# A minibinder for a ferritin-like protein from Lactobacillales

How do you grip a surface that is oily in the middle and charged around the edges? That is the problem posed by this site on a ferritin-like protein from Lactobacillales. A helix presents a small hydrophobic patch, acids and bases surround it, and an acidic tail lies alongside. Every structure and binding effect we discuss is computed, and none is measured.

Here is the target: MKYTATKETLNQLVADLSQMAMVIHQTHWYMRGTNFLKLHPLMDDLMDEINDQLDVISERLLALDGHPFSTLAEMAANTKIKDWPGNFDKTTPERLAHLVDGYRYLAALYQHGIEVSDTEKDYSTQDIFIGFKTAIEKKIWMLQAELDQAPEIDA

And here is our starting minibinder: GKPPLTPEQQRLLARGENEDKSWAERLQAAAKLLAELPTGYTFEQLIDEDNPDAMKNMFKDIRKNYKVQ

The two are predicted to dock like this:
Amino acid sequence: MKYTATKETLNQLVADLSQMAMVIHQTHWYMRGTNFLKLHPLMDDLMDEINDQLDVISERLLALDGHPFSTLAEMAANTKIKDWPGNFDKTTPERLAHLVDGYRYLAALYQHGIEVSDTEKDYSTQDIFIGFKTAIEKKIWMLQAELDQAPEIDA
Amino acid sequence: GKPPLTPEQQRLLARGENEDKSWAERLQAAAKLLAELPTGYTFEQLIDEDNPDAMKNMFKDIRKNYKVQ
Repeated sequence: MKYTATKETLNQLVADLSQMAMVIHQTHWYMRGTNFLKLHPLMDDLMDEINDQLDVISERLLALDGHPFSTLAEMAANTKIKDWPGNFDKTTPERLAHLVDGYRYLAALYQHGIEVSDTEKDYSTQDIFIGFKTAIEKKIWMLQAELDQAPEIDA
Repeated sequence: GKPPLTPEQQRLLARGENEDKSWAERLQAAAKLLAELPTGYTFEQLIDEDNPDAMKNMFKDIRKNYKVQ
């Protein structure tokens, strides 16, 4: 029963990163409008980064003798990122703002992970959470800059 | 009584209470307050869909317990 809270956080991330990847896919598919030729391929880069984080997070959980969620039903039942059905009615700024909200939630979850792993003295997992939180906050800054808004990470 | 909130903690509380902010924006503020204050709440409670008022109640409790000037 070692690292119980850390392992629960790792598995929450498995579900949430899986859903975030789907949200980015949806944005990639449904976006239209100004800057499409730049933003459409950017979504591929965002999906790649989220999938890379998912791989590291799930494998760390396995290394700790954990059991990652591994079916679409388990992801759907456990993610806290709500469904936002695709359609063509959303503007590009609305879609980018929605992505930022997903990243803000992930940043908060990574912050929680840093704290529970500190308490449980799992510093190797803590290092992963710290690095990934930094990467998520960089995406928040970049997408907010695209929206002509401040990052508000520390506001 | 308890010591007053720091200026940063007051800003976080105000941001968390601002209903014009998204759920995720308010959650970021809540998570930082959880790390700094003995709220009696857990992060899991704040994101629990079966406990939708938890975050709002945490902010109310902080405001009651730490008189804000």

The binder lays its second helix across the target's Asp101, Arg104, Tyr105 and Ala108. Its third helix reaches the target's His112 and Lys80, and its first meets the tail, which runs from Glu152 to Ala155. Mutations are always in the binder, and we compare each mutant with the parent sequence, meaning the best design so far.

## The central helix and its neighbours

We begin with Glu25Leu/Phe43Val. Glu25 rests on the target's Arg104, close to the like charges of Asp101 and Glu152, while Phe43 covers the target's Ala108, Leu109 and His112. The prediction for this pair is much looser binding, with no reliable placement on the target. Valine probably cannot fill the ring's space, though leucine among charged groups may also cost something.

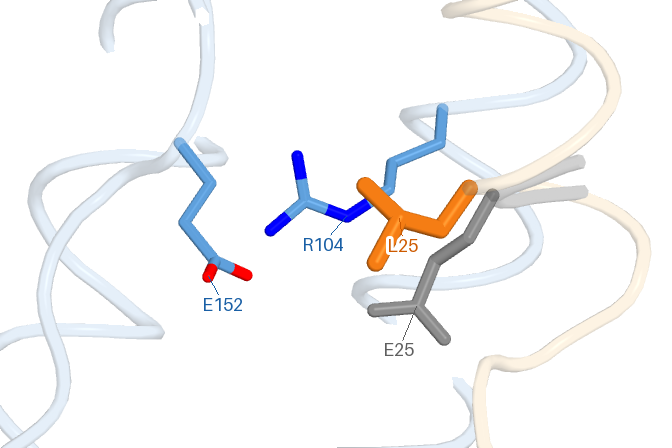
Glu25Leu beside the target's Arg104 and Glu152, with the old side chain gray, the new one orange and target residues blue. Here and below, any dashes link polar atoms that lie close in one sampled model; the text follows the consensus of the predictions, so the two can differ.

Next is Arg15Ala/Leu27Glu/Lys32Gln. Arg15 touches the target's Ala155, Leu27 lies on its Tyr105 and Ala108, and Lys32 pairs with its Asp154. With these mutations, the modelled binder appears to hold far less tightly, and its position becomes uncertain. Burying a carboxylate in the oily patch is a likely penalty, but two positive charges facing the acidic tail disappear too.

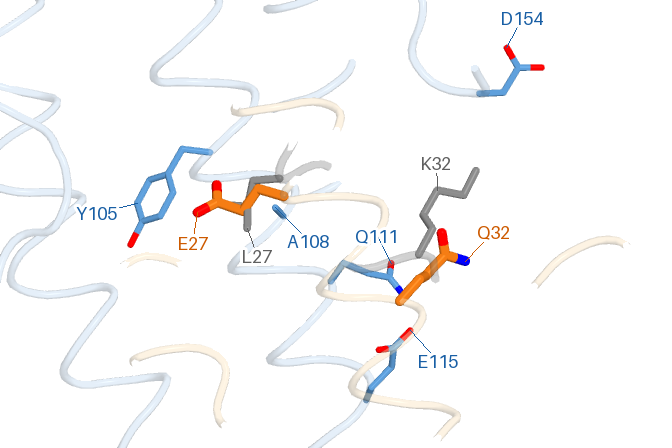
Leu27Glu and Lys32Gln with the target's Tyr105, Ala108, Gln111, Glu115 and Asp154.

Now take Glu8Arg/Ala24Ile. The binder's Glu8 has no lasting contact, whereas Ala24 nestles against the target's Asp101, Arg104 and Tyr105. The binder bearing this pair is predicted to fall far short of the parent sequence. No trustworthy complex emerges, plausibly because branched isoleucine needs more room than the alanine's niche offers.

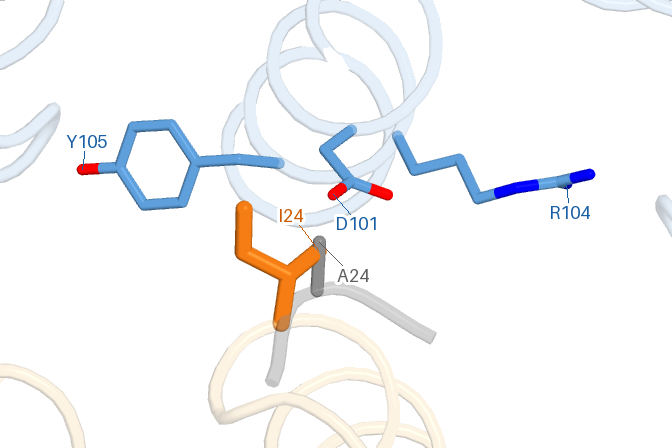
Ala24Ile with the target's Asp101, Arg104 and Tyr105.

In Gln28Leu/Phe43His/Glu44Tyr, we replace the glutamine that hydrogen-bonds to the target's Arg104, the ring on the oily patch, and a glutamate that bonds to the target's His112 near the target's Glu8. Against the target, this mutant is predicted to perform far worse, without a dependable binding arrangement. Leucine cannot keep the hydrogen bond and histidine makes a more polar cover for the patch, so there is more than one suspect.

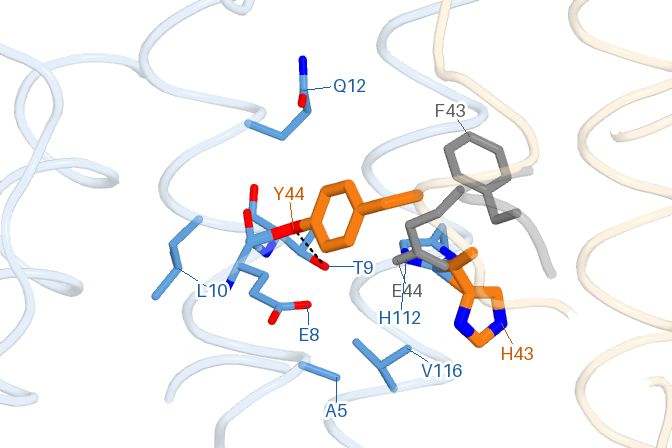
Phe43His and Glu44Tyr with nearby target residues, including Glu8, Gln12 and His112.

Gln28Ser/Glu44Arg revisits the binder's links to the target's Arg104 and His112. If we introduce it, the computed verdict is essentially no change. Ser28 only brushes the target's Ala108, but Arg44 forms a salt bridge with the target's Glu8. Elsewhere, the binder's Arg11 engages the tail and its Lys21 loses the target's Glu152. Gains and losses may cancel, and we keep the parent sequence.

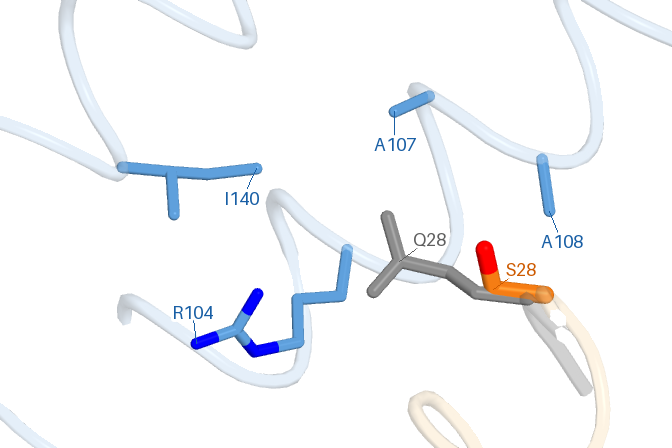
Gln28Ser with the target's Arg104, Ala107, Ala108 and Ile140.

## The charged rim

Glu8Ala/Glu25Gln removes two binder acids, one without a steady partner and one on the target's Arg104, near its Asp101 and Glu152. For this mutant, the prediction is tighter binding. Gln25 stays on Arg104 and now hydrogen-bonds to Glu152. Ala8 grazes the target's Ala155, which the binder's Arg11 and Leu12 also engage. Trading a repelled carboxylate for an amide that can donate a hydrogen bond is an attractive explanation, though either mutation may contribute. We carry both forward.

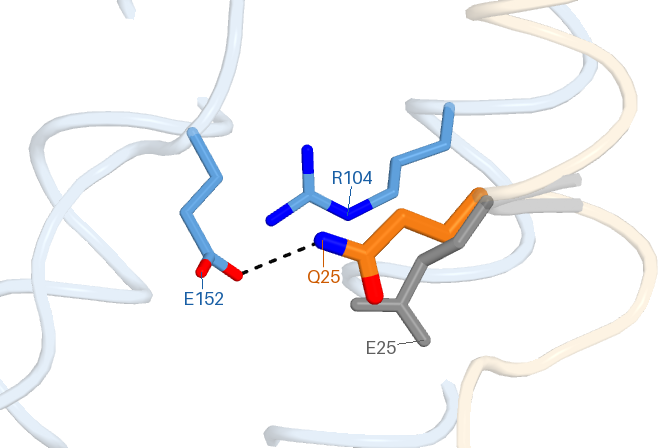
Glu25Gln with the target's Arg104 and Glu152.

Consider Leu27Val/Ala35Gly/Glu49Arg. Leu27 covers the target's Tyr105 and Ala108, Ala35 rests on its Glu115, and Glu49 now only skims its Lys80 and Lys82. With this trio, the modelled binder appears to grip much less tightly. Val27 hardly reaches Ala108, Gly35 has no steady contact, and Arg49 puts a positive charge against Lys82. Hydrogen bonds to the tail vanish as well. Thinner packing and charge repulsion probably add up.

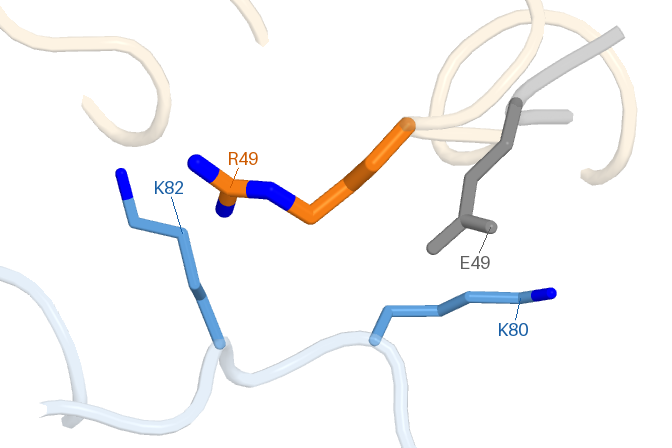
Glu49Arg with the target's Lys80 and Lys82.

We turn to Lys32Met/Glu44Pro. In this parent, Lys32 bonds to the backbone of the target's Ile153, and Glu44 bonds to the target's His112 while close to the target's Glu8. The binder bearing these mutations is predicted to outperform the parent sequence. Met32 just grazes Ile153, Pro44 sits against His112, and the binder's Ile47 gains the target's Tyr105. Relief of repulsion and added nonpolar contact may outweigh the lost hydrogen bonds. This becomes our parent sequence.

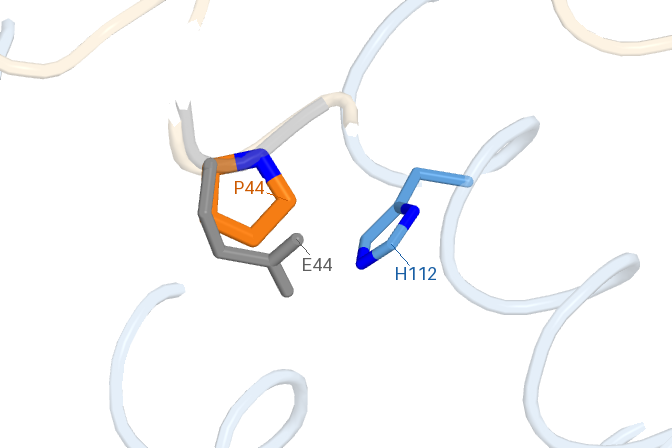
Glu44Pro with the target's His112.

Arg11Lys/Ala24Ser/Glu49Gly alters the arginine holding the target's Ala155, the alanine against its Asp101, and the glutamate lightly touching its Thr79 and Lys80. This mutant is expected to perform worse against the target. Ser24 gains a hydrogen bond to Asp101, but Lys11 has no lasting contact and Gly49 scarcely meets Lys80. Arginine's broad guanidinium group may hold the chain end in a way lysine cannot.

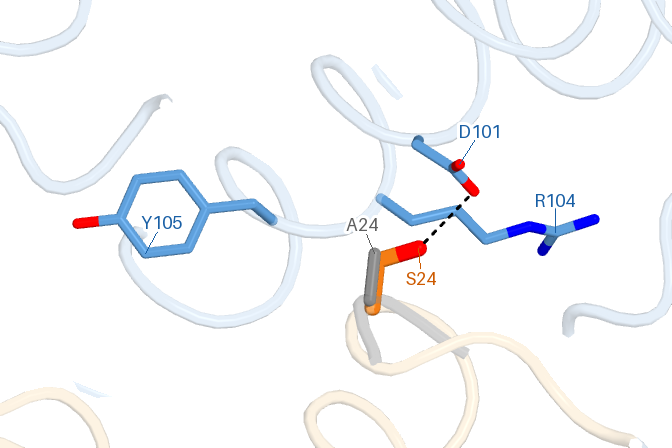
Ala24Ser with the target's Asp101, Arg104 and Tyr105.

What about Gln28Glu/Met32Lys? Gln28 bonds to the target's Arg104, and Met32 lightly touches its Ile153. If these go in, the predicted verdict is impairment. Glu28 makes a salt bridge with Arg104 but also approaches the target's Glu137. Lys32 recovers its backbone bond to Ile153, while the binder's Ile47 loses the target's Tyr105. A new salt bridge may be poor value when it brings a like charge close.

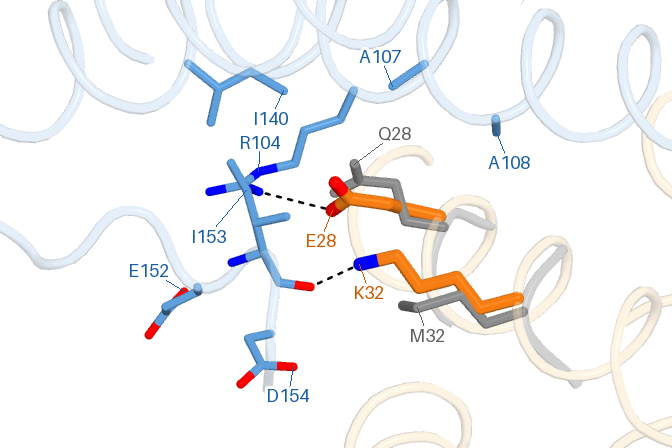
Gln28Glu and Met32Lys with target residues including Arg104, Ile153 and Asp154.

## The loops and the alanines

In Ala8Asn/Ser22Ala/Glu49Leu, the outgoing residues graze the target's Ala155, hydrogen-bond to its Asp101, and skim its Thr79 and Lys80, respectively. The prediction here is much looser binding. Leu49 lies against Lys80, but Asn8 finds no steady partner and Ala22 cannot make the hydrogen bond. The binder's Arg11 also loses its bond to the tail, and its Ala31 leaves the target's Ala108. The missing serine hydroxyl may matter, since it could both grip the target and cap the start of the binder's second helix.

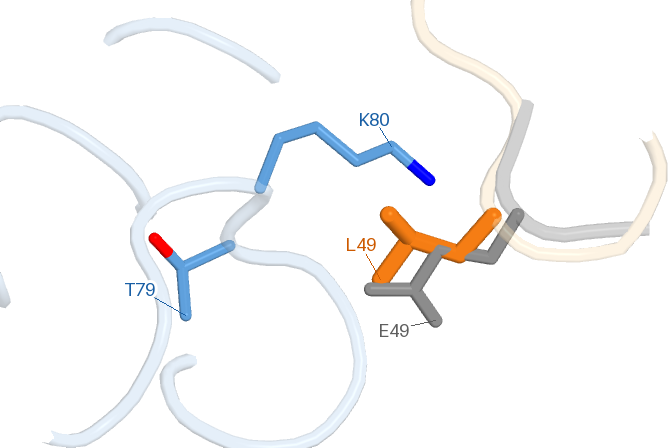
Glu49Leu with the target's Thr79 and Lys80.

Lys21Ala/Ala31Gly trims a lysine paired with the target's Glu152 and an alanine resting on its Ala108. With these mutations, the modelled binder appears to bind less tightly. Neither new residue keeps a steady contact, and the binder's Ala35 and Ile47 lose packing too. The salt bridge is gone, and glycine probably loosens the helix as well as leaving a gap.

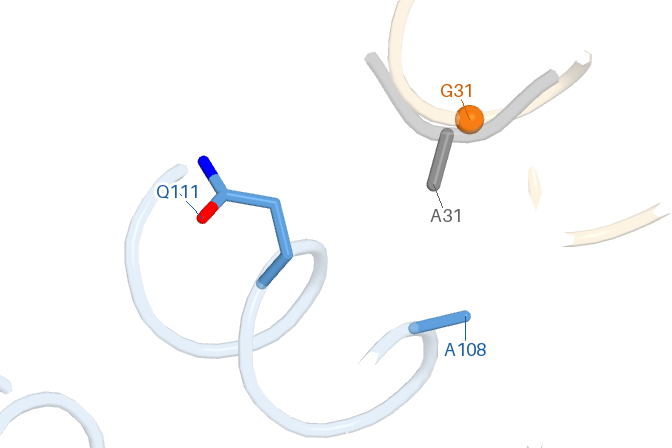
Ala31Gly with the target's Ala108 and Gln111.

Lys21Arg/Ala24Tyr enlarges the binder's partners for the target's Glu152 and Asp101. The binder bearing this pair is predicted to underperform the parent sequence badly, and it has no convincing placement. Arginine preserves the charge, so suspicion falls on tyrosine, which, like isoleucine earlier, may simply not fit.

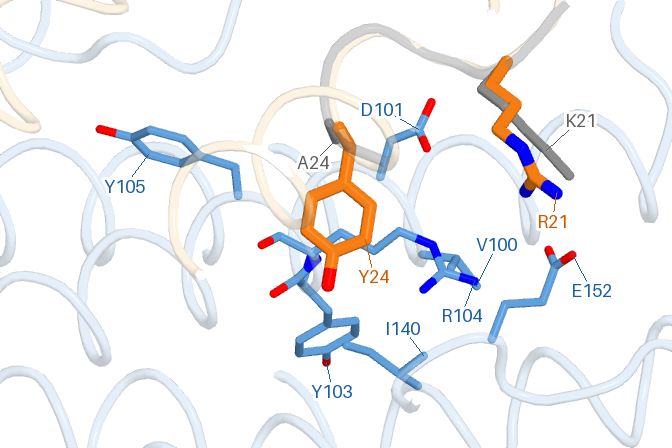
Ala24Tyr and Lys21Arg laid onto the parent's pose, with target residues including Asp101, Arg104, Tyr105 and Glu152.

## Around Arg104, the lysine loop and the tail

Gln28Tyr/Pro44Tyr puts rings in place of the residues contacting the target's Arg104 and His112. Against the target, the computed performance is far worse. Tyr28 leaves Arg104 for the target's Ala107, Ala108 and Lys133. Tyr44 spreads over the target's Glu8, Gln12 and His112 and bonds to its Thr9. These new contacts do not explain the result, although the Arg104 bond is lost, as is the packing of the binder's Ile47 on the target's Tyr105.

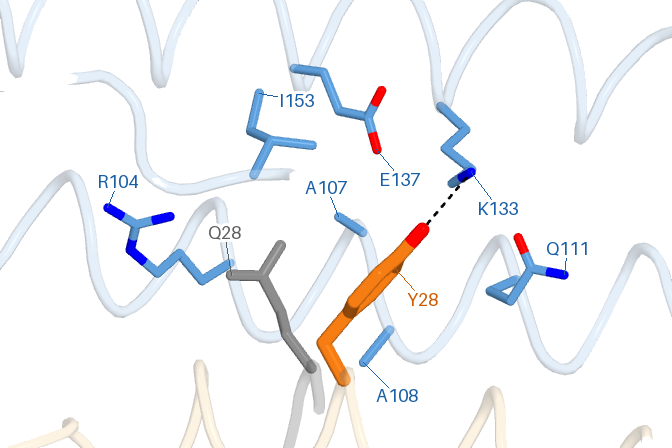
Gln28Tyr with target residues including Arg104, Ala107, Ala108 and Lys133.

Gln28Gly/Met32Phe again replaces the partner of the target's Arg104, along with the methionine brushing its Ile153. If we make these mutations, the predicted verdict is weaker binding. Phe32 settles on the target's Gln111 and Gly28 hardly touches its Ala108, while the binder's Ala31 and Pro44 lose their packing. A glycine in mid-helix may cost more than the new ring returns.

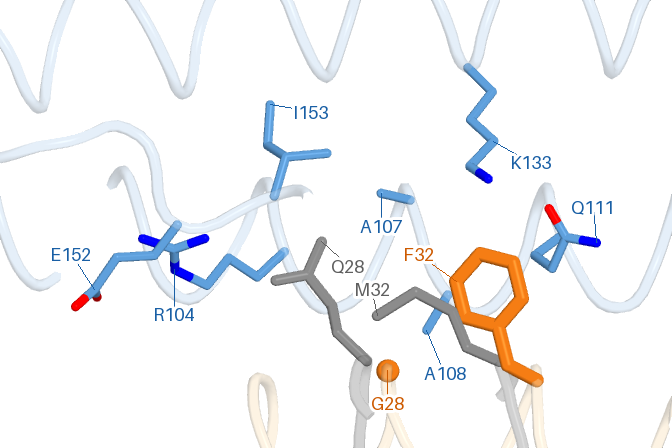
Gln28Gly and Met32Phe with target residues including Arg104, Ala108, Gln111 and Ile153.

Now we have Pro3Lys/Glu49Asp/Lys64Glu. Pro3 and Lys64 have no steady target contact, and Glu49 only skims the target's Thr79 and Lys80. For this combination, the prediction is tighter binding. Asp49 forms a salt bridge with the target's Lys82, while Lys3 and Glu64 stay clear of the target. The binder's Ala24, Met32 and Arg15 pick up the target's Arg104, Gln111 and Glu152 backbone, respectively. The shorter acid may position its charge better, though the distant mutations could help indirectly. All three are carried forward.

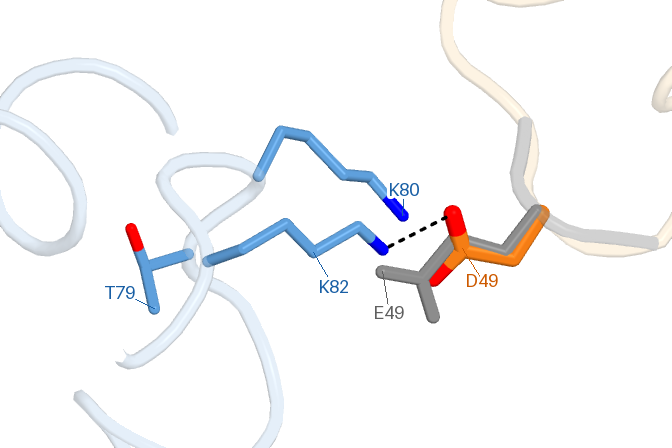
Glu49Asp with the target's Thr79, Lys80 and Lys82.

Leu12Phe/Gln28Lys/Phe43Leu changes the residues on the target's Ala155, its Arg104, and its Ala108, Leu109 and His112 patch. With this set, the modelled binder appears to hold far less tightly, and no reliable arrangement is found. Lysine would face Arg104 with a like charge, and leucine lacks phenylalanine's broad face, but we cannot apportion the blame.

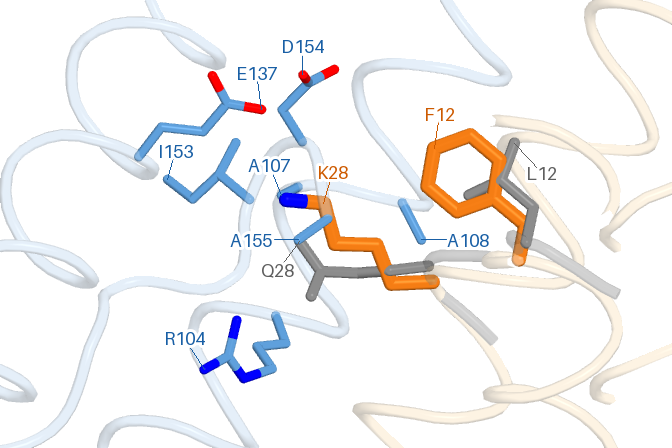
Gln28Lys and Leu12Phe with target residues including Arg104, Glu137 and Ala155.

Gln28Trp/Phe43Ile alters the same grip on the target's Arg104 and the same cover over its oily patch. The binder bearing it is predicted to trail the parent sequence by a wide margin. Trp28 lies on the target's Ile153 instead, and Ile43 keeps only His112, leaving Ala108 and Leu109. The binder's Ala24, Ala31 and Met32 also lose contacts, suggesting that the central helix sits less snugly.

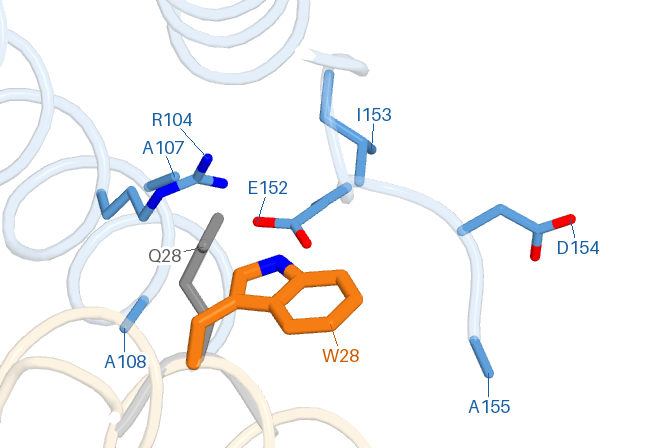
Gln28Trp with target residues including Arg104, Ala108 and Ile153.

In Leu12Pro/Arg15Glu, the outgoing leucine rests on the target's Ala155, and the arginine bonds to the backbone of its Glu152 and Asp154. Against the target, this mutant is predicted to do far worse, with no credible placement. Proline probably disrupts the first helix, and glutamate would present a negative charge to an acidic tail.

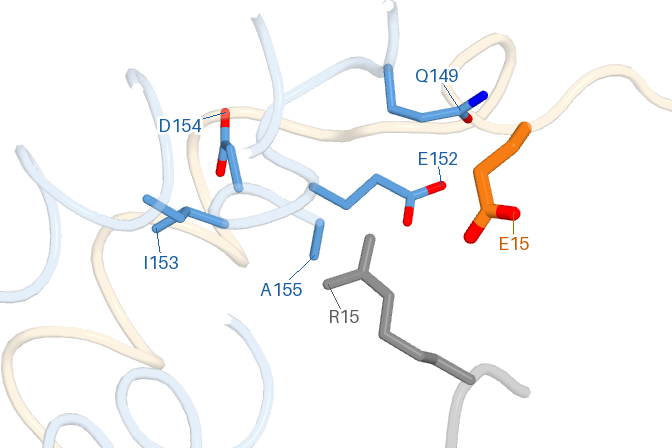
Arg15Glu laid onto the parent's pose, with the target's Gln149 and Glu152 through Ala155.

## The interface as a whole

The best design carries Pro3Lys/Glu8Ala/Glu25Gln/Lys32Met/Glu44Pro/Glu49Asp/Lys64Glu. It is predicted to bind far better than the start, with a confidently modelled interface.

Its sequence is: GKKPLTPAQQRLLARGENEDKSWAQRLQAAAMLLAELPTGYTFPQLIDDDNPDAMKNMFKDIRENYKVQ

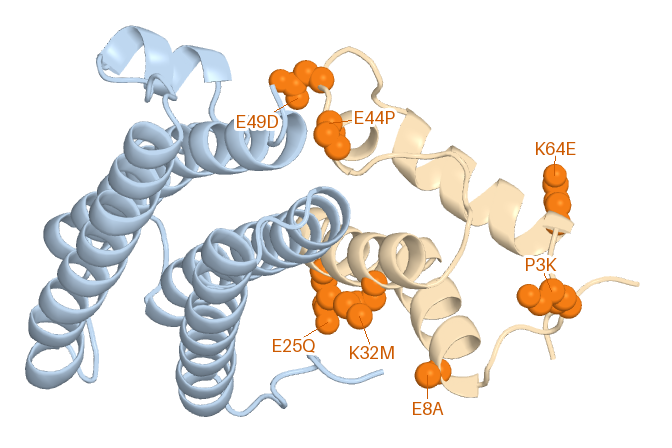
The final complex, with the target pale blue, the binder pale orange and side chains that differ from the start as orange spheres.

So what does this target want? Because the mutations came in groups, our conclusions about single positions are inferences. In the centre, the predictions favor hydrophobic cover of the target's Tyr105, Ala108, Leu109 and His112, supplied by the binder's Trp23, Leu27, Phe43, Pro44 and Ile47. Every mutant that replaces Phe43 or Leu27 fares far worse. Where the helices approach closely, at binder positions 24, 31 and 35, they favor alanine.

Around the rim, they favor neutral amides at binder positions 25 and 28 beside the target's Arg104, although serine at 28 is tolerated alongside Arg44. The binder's Met32 lies on the target's Gln111, Ser22 bonds to the target's Asp101, and Asp49 meets the target's Lys82. The target's acidic tail is best met by Arg11, Arg15 and Lys21, with Leu12 packing at its end.

The predictions argue against bulk at position 24, large rings at 28, glycine within the central helix, proline in the middle of the first, a charge in the oily patch, and like charges facing each other across the rim.